# Editing a nanobody against an Alteromonas YqcC family protein

The surface this nanobody covers on its target, a YqcC family protein from Alteromonas, is a largely nonpolar stretch of helices and loops, with a few charged side chains.

Target sequence: MYDEILPLLDSLEAQMKHRGLWSNKRPSAAALASTEPFACDSLSFNQWLQFIFIPRFKALILNHRPLPATIAISPAAQVWLADEVAIQKVLTEIDQTVAANASGNIGND

Starting nanobody: EVQLLESGGGLVQPGGSLRLSCAASGRTFSIYFMGWFRQAPGKGREFVATIRWSGGRTYYGDSVKGRFTISRDNSKNTAYLQMNSLRAEDTAVYYCAALAVLDLYGGFYTTKAYWGQGTQVTVSS

The two are predicted to dock like this:
Amino acid sequence: MYDEILPLLDSLEAQMKHRGLWSNKRPSAAALASTEPFACDSLSFNQWLQFIFIPRFKALILNHRPLPATIAISPAAQVWLADEVAIQKVLTEIDQTVAANASGNIGND
Amino acid sequence: EVQLLESGGGLVQPGGSLRLSCAASGRTFSIYFMGWFRQAPGKGREFVATIRWSGGRTYYGDSVKGRFTISRDNSKNTAYLQMNSLRAEDTAVYYCAALAVLDLYGGFYTTKAYWGQGTQVTVSS
Repeated sequence: MYDEILPLLDSLEAQMKHRGLWSNKRPSAAALASTEPFACDSLSFNQWLQFIFIPRFKALILNHRPLPATIAISPAAQVWLADEVAIQKVLTEIDQTVAANASGNIGND
Repeated sequence: EVQLLESGGGLVQPGGSLRLSCAASGRTFSIYFMGWFRQAPGKGREFVATIRWSGGRTYYGDSVKGRFTISRDNSKNTAYLQMNSLRAEDTAVYYCAALAVLDLYGGFYTTKAYWGQGTQVTVSS
């Protein structure tokens, strides 16, 4: 499962860079400390992906921590990044890979 | 369990205005975003506008920025799309959407999108 997720997170970053949705300017510590879903009071959805979602997911993998049993981020991308089909697809694959691990405990696929 | 009902569509001349409404009902307490999308015949669905349910931050597609305004009325669980300076290319079925956050899990979310059935907007001389 970790071996399946890391390439998907790298693909997400690559797609975001290709589409001009990857920022070289880090949000403030206050913005990153938001307690709202997707940090919606302080960050755009692509900022949330870049500065919170991707790093947090990679940190779980790097530190050999359990991944969440389920996530569903792709519906948010359907609403917020409706014209970013490639990004939505990568997020759907991430959602499905996490779900497949939780339901089947497959590990390697 | 969330139902969305759009209204306010119709026929309007170029340069005219329309106001769309989207009333949410059911288990609406989990809704964090509402928005509008449109689909012209033979085309894919296009993002129009979205509003954060809390705090009211708004976002617009490039083709409508400056002409359309999204707003909400919390007491009625209703989002509005004010469409000004309408053009023939604005002709489409307009769909309301809502995004619910169903679960929070260590900074990871389970979300669900809800869609209305659409309302026709036609801009024609």

Numbering runs sequentially along each chain, without an antibody scheme. The nanobody's CDR3 reaches the target's F57, L60 and P68, the backbone at A72, and the helix bearing P75 and V79. CDR1 and CDR2 meet target P37, C40 and W80. All structures, and all verdicts on whether binding rises, falls or holds, come from computation rather than measurement.

Each round edits the running best, initially the starting nanobody, and is compared with it.

## Round 1

L99Y and G107N, both in CDR3, send computed binding far down. The variant has no reliable pose. Binder L99 had rested against target P75, A76 and V79, where a bulkier, hydroxyl-bearing ring may fit poorly, though losing the flexible G107 could also matter.

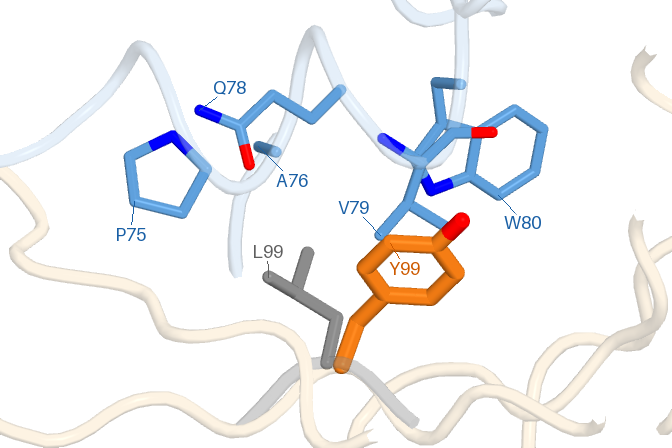
L99Y, overlaid on the earlier pose, near target P75, A76 and V79, with the old side chain gray, the new one orange and the target blue. In every panel, a dashed line is a polar contact in that particular model; the text counts only contacts that most of the models share.

## Round 2

With G55S in CDR2 and G106N and T110N in CDR3, computed binding stays about level. Binder position 55 makes no lasting contact, N106 grazes target R56 and L60, and N110 brushes T70 and A72. Such peripheral positions seem to tolerate small polar residues. The edits are not kept.

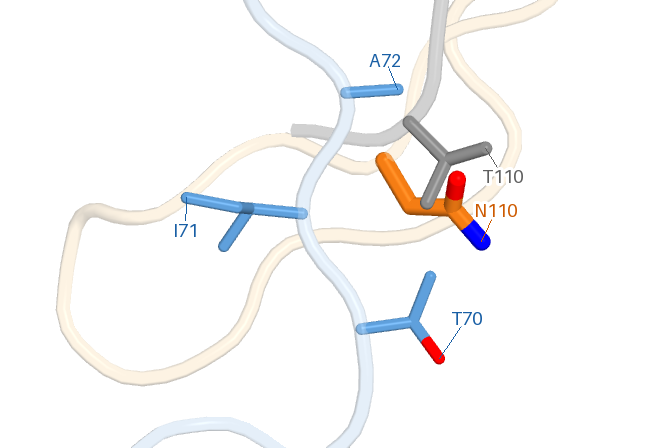
T110N beside target T70, I71 and A72.

## Round 3

Y109A and T110W lower computed binding, and the pose becomes uncertain. Binder Y109 had lain against target P37, F38, W48 and I73 and hydrogen-bonded to the F38 backbone. Alanine cannot replace that ring, a likely cost, although the bulky W110 may share the blame.

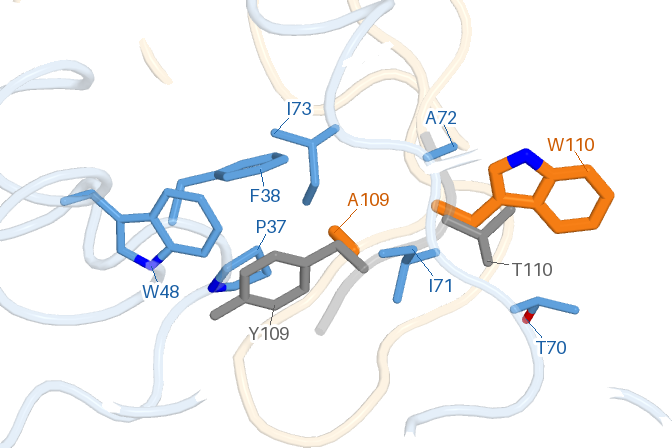
Y109A and T110W near target P37, F38, W48 and A72.

## Round 4

Computed binding drops sharply with F33Y in CDR1 and F108H in CDR3. No dependable pose emerges. Binder F33 had touched target C40 and W80, while F108 occupied a pocket formed by F53, R56, F57, L60, P68 and I71. Both edits add polarity at mostly oily sites, which may explain the drop.

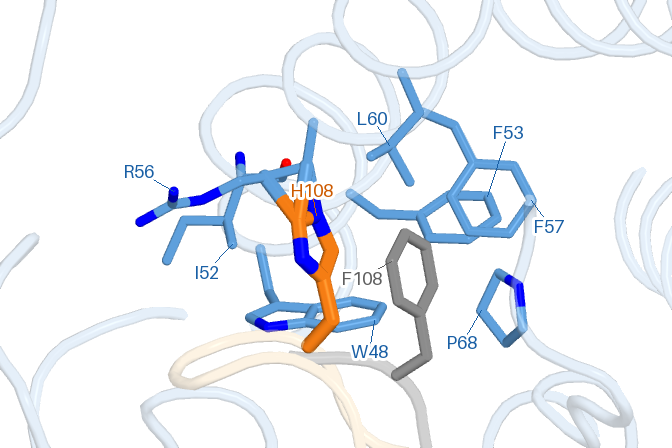
F108H among target F53, R56, F57 and L60.

## Round 5

Y32L in CDR1 and T111L in CDR3 bring computed binding down, leaving the pose unresolved. Binder Y32 had covered target P37, and T111 had touched F38 and hydrogen-bonded to the A72 backbone. Leucine offers neither a flat ring for the proline nor threonine's hydroxyl, and either loss could matter.

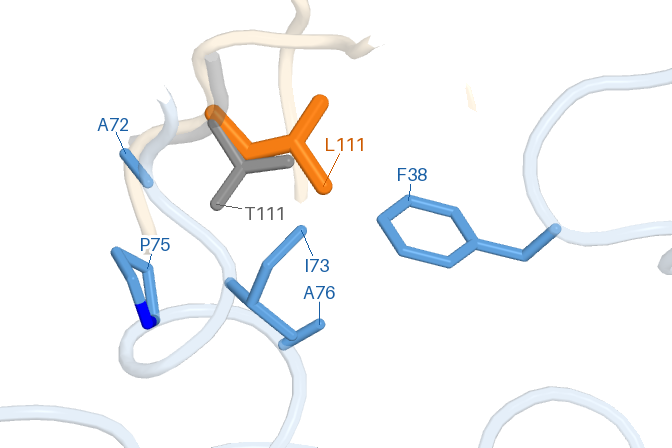
T111L near target F38, A72 and I73.

## Round 6

G107V and F108Y leave computed binding essentially unchanged. Binder V107 now leans on target I52 and R56, where glycine only skimmed R56. Y108 keeps F57, L60, P68 and I71 but loses F53 and R56. Gains and losses may cancel, and the running best stands.

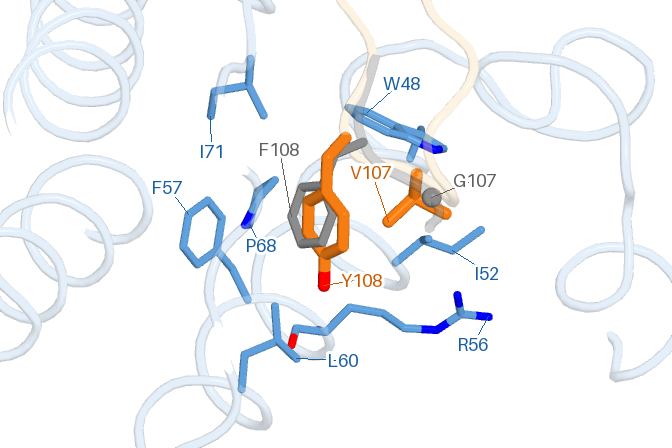
F108Y and G107V near target I52, R56, F57 and L60.

## Round 7

Under Y59R in CDR2 and F108T, computed binding goes down. The variant cannot be placed with confidence. Binder Y59 had met target W80, so a charge replaces an aromatic partner, while threonine is probably too small and polar for the pocket around target F57.

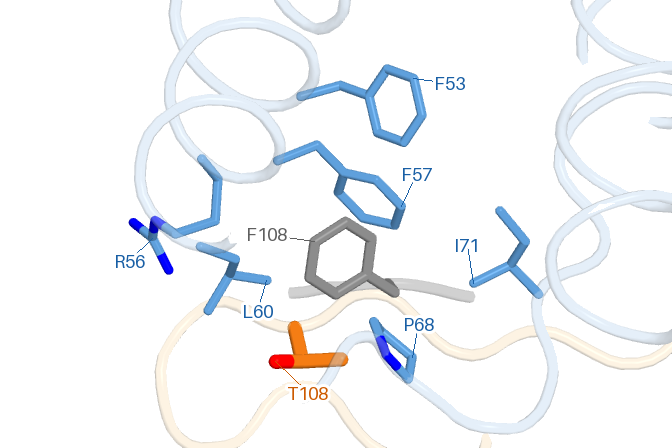
F108T among target F53, F57, L60 and I71.

## Round 8

R57K in CDR2 and F108S also reduce computed binding, with no trustworthy pose. The first edit preserves the charge of a residue only lightly touching target C40, S42 and L43. The second removes a well-embedded ring, making it the likelier cause.

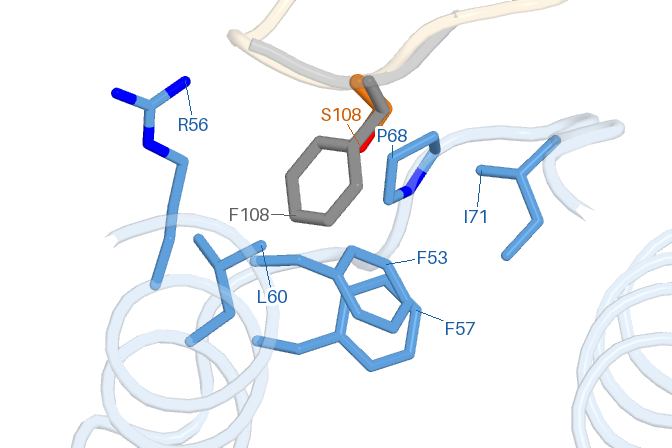
F108S among target F53, F57, L60 and P68.

## Round 9

Computed binding falls with Y59F and T111I, and the pose is again unsettled. Each edit removes a binder hydroxyl, one beside target W80 and the other beside A72. Together with round 5, this hints that position 111 prefers threonine to a larger nonpolar residue.

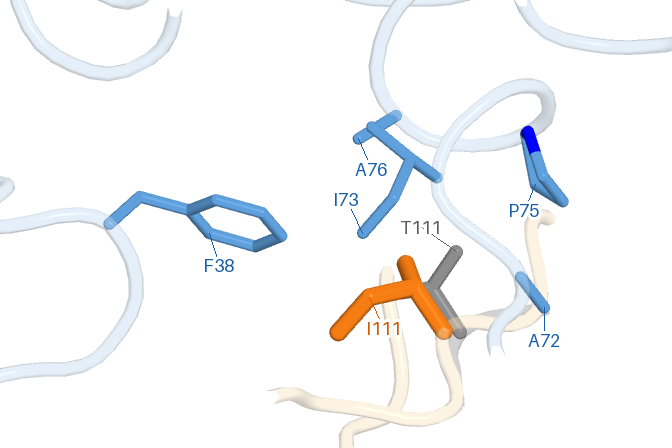
T111I near target F38, A72 and I73.

## Round 10

Y105F and A113L, both in CDR3, raise computed binding. Binder F105 retains tyrosine's contact with target P68. L113 reaches target Q78, whereas alanine only grazed P75 and V79. Binder V101 also gains target F38, though some contacts elsewhere fade. Extra nonpolar coverage plausibly helps, and both edits enter the running best.

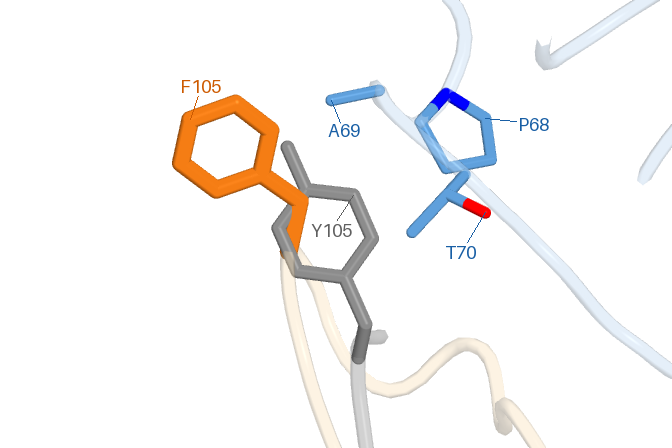
Y105F beside target P68, A69 and T70.

## Round 11

Computed binding goes up with V101I and T110N in CDR3. Binder N110 settles against target T70, where threonine had only brushed I71 and A72. I101 keeps target P37 but loses F38, and F105 slips off P68. These contacts do not clearly explain the gain. Both edits are carried forward.

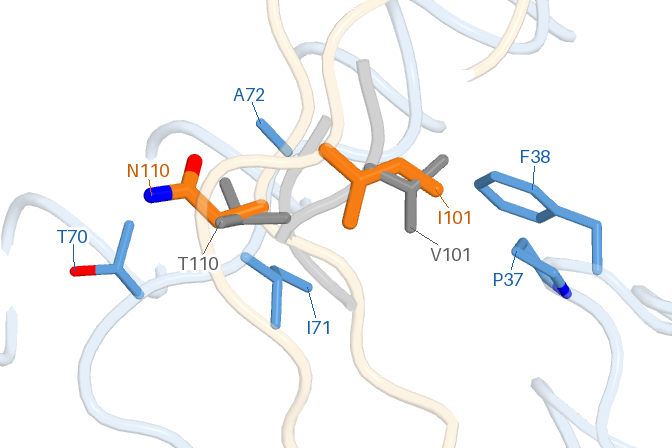
V101I and T110N near target P37, F38 and T70.

## Round 12

R52S in CDR2, with F108L and T111I, causes a large fall in computed binding. Binder S52 gives up arginine's contact with target C40. L108 stays in the pocket but loses R56 and I71. I111 touches target F38, A72 and I73, yet threonine's hydrogen bonds to A72 disappear. Any of these losses could contribute.

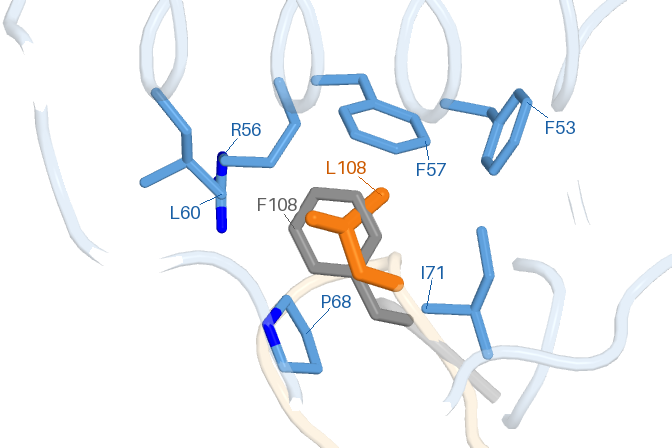
F108L among target F53, F57, L60 and P68.

## Round 13

R57Q, L99E and G106Q push computed binding far down, and no convincing pose remains. In the running best, binder R57 hydrogen-bonds to the backbone of target C40 and D41, while G106 skims R56. Placing glutamate against the nonpolar P75, A76 and V79 is probably costly, though its effect is not isolated.

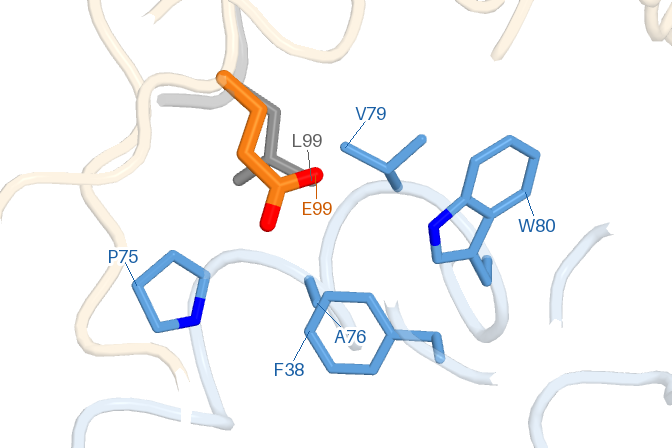
L99E, overlaid on the earlier pose, near target P75, A76 and V79.

## Round 14

With R57D, L99F and F105W, computed binding declines. Binder F99 adds target F38 and W80, and W105 meets L67 and P68. However, D57 loses arginine's backbone hydrogen bonds and may be repelled by target D41. Binder F33 and R52 also leave target C40, and framework F37 leaves V79. Larger rings may gain contacts locally while unseating their neighbours.

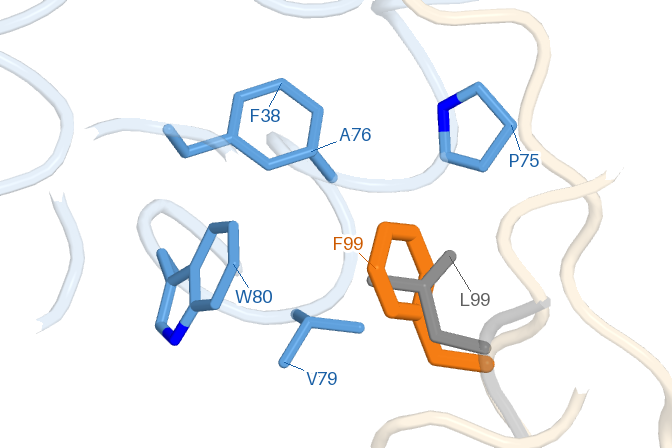
L99F among target F38, P75, V79 and W80.

## Round 15

G55S, G106N and F108L lift computed binding. Binder S55 still has no regular partner, and N106 grazes target R56 and L60. L108 holds F57, L60, P68 and I71, releasing F53 and R56. Elsewhere, binder F33 gains target F38 and R52 gains P37, while some contacts lapse, including a hydrogen bond from binder R57.

Leucine evidently can suit this pocket, which points toward R52S or T111I as the problem in round 12. All three edits join the running best, with no single one proven responsible.

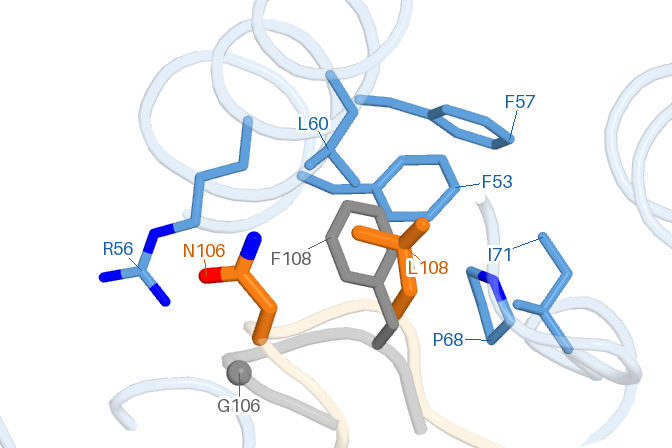
F108L and G106N near target R56, F57, L60 and I71.

## Round 16

Computed binding plunges with N106G and L113D, and the pose is no longer dependable. Earlier designs tolerated glycine at 106, so suspicion falls on the aspartate, which puts a short, charged side chain where leucine lay against target Q78 and V79.

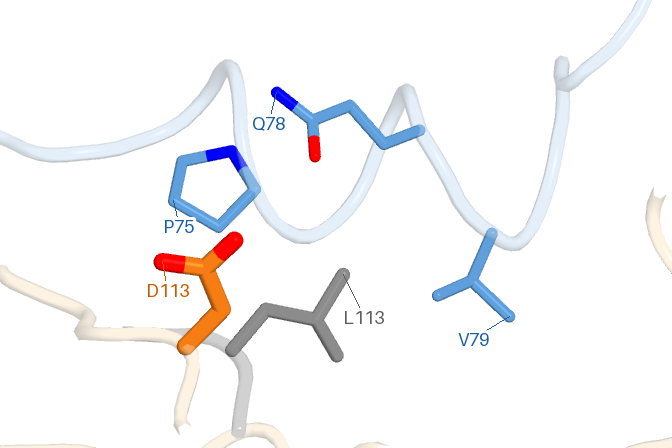
L113D near target P75, Q78 and V79.

## Round 17

Y32E and Y109R drive computed binding steeply down, with no credible pose. Both binder tyrosines had covered target P37, and Y109 also met F38 and W48. Charged side chains are probably poor substitutes on this ring-rich surface.

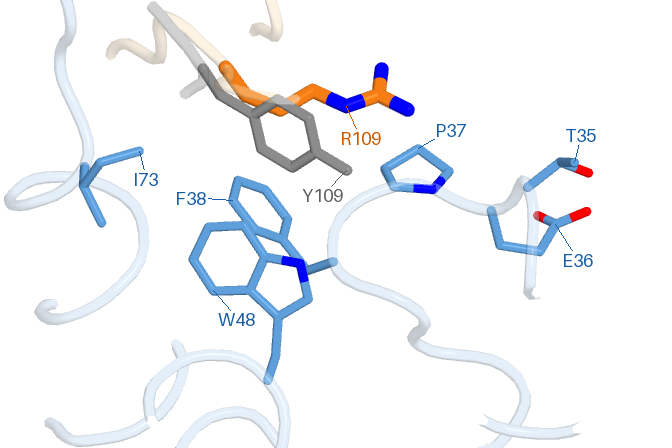
Y109R near target P37, F38 and W48.

## What the target wants

The overall best design comes from round 15 and carries G55S, V101I, Y105F, G106N, F108L, T110N and A113L. Its computed binding is far above the start's, and its interface is confidently predicted.

Final nanobody: EVQLLESGGGLVQPGGSLRLSCAASGRTFSIYFMGWFRQAPGKGREFVATIRWSSGRTYYGDSVKGRFTISRDNSKNTAYLQMNSLRAEDTAVYYCAALAILDLFNGLYNTKLYWGQGTQVTVSS

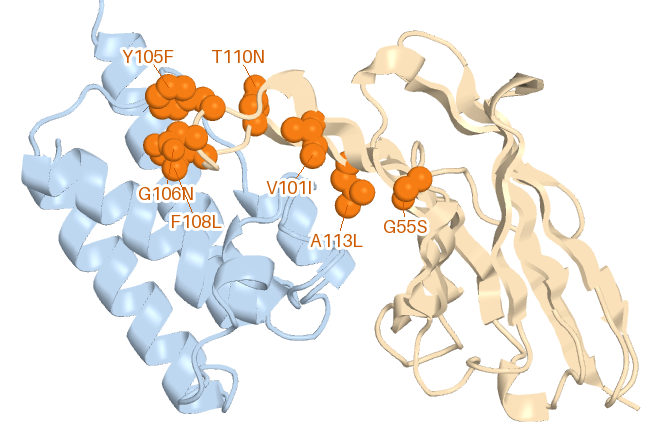
The final complex, with the target pale blue, the binder pale orange and the changed side chains as orange spheres.

Because edits always came in groups, the preferences of single positions are inferences. The predictions favor a sizeable, mostly nonpolar residue at binder 108, in the pocket of target F57, L60, P68 and I71. Leucine and phenylalanine serve, and tyrosine appears tolerated. They also favor aromatic Y32, F33 and Y109, with I101, around target P37 and F38. Leucines at 99 and 113 cover the target helix from P75 to W80, and F105 meets P68.

The favored polar contacts are specific. Binder Y109 and T111 hydrogen-bond to the target backbone at F38 and A72, Y59 bonds to the C40 backbone, and N110 rests on T70. Binder R52 forms a salt bridge with target E36, and R57 lies against D41.

The predictions argue against charges at binder 32, 99, 109 and 113, histidine or small polar residues at 108, and larger rings at 99. They also discourage replacing T111 with a bigger nonpolar residue or giving up the CDR2 arginines.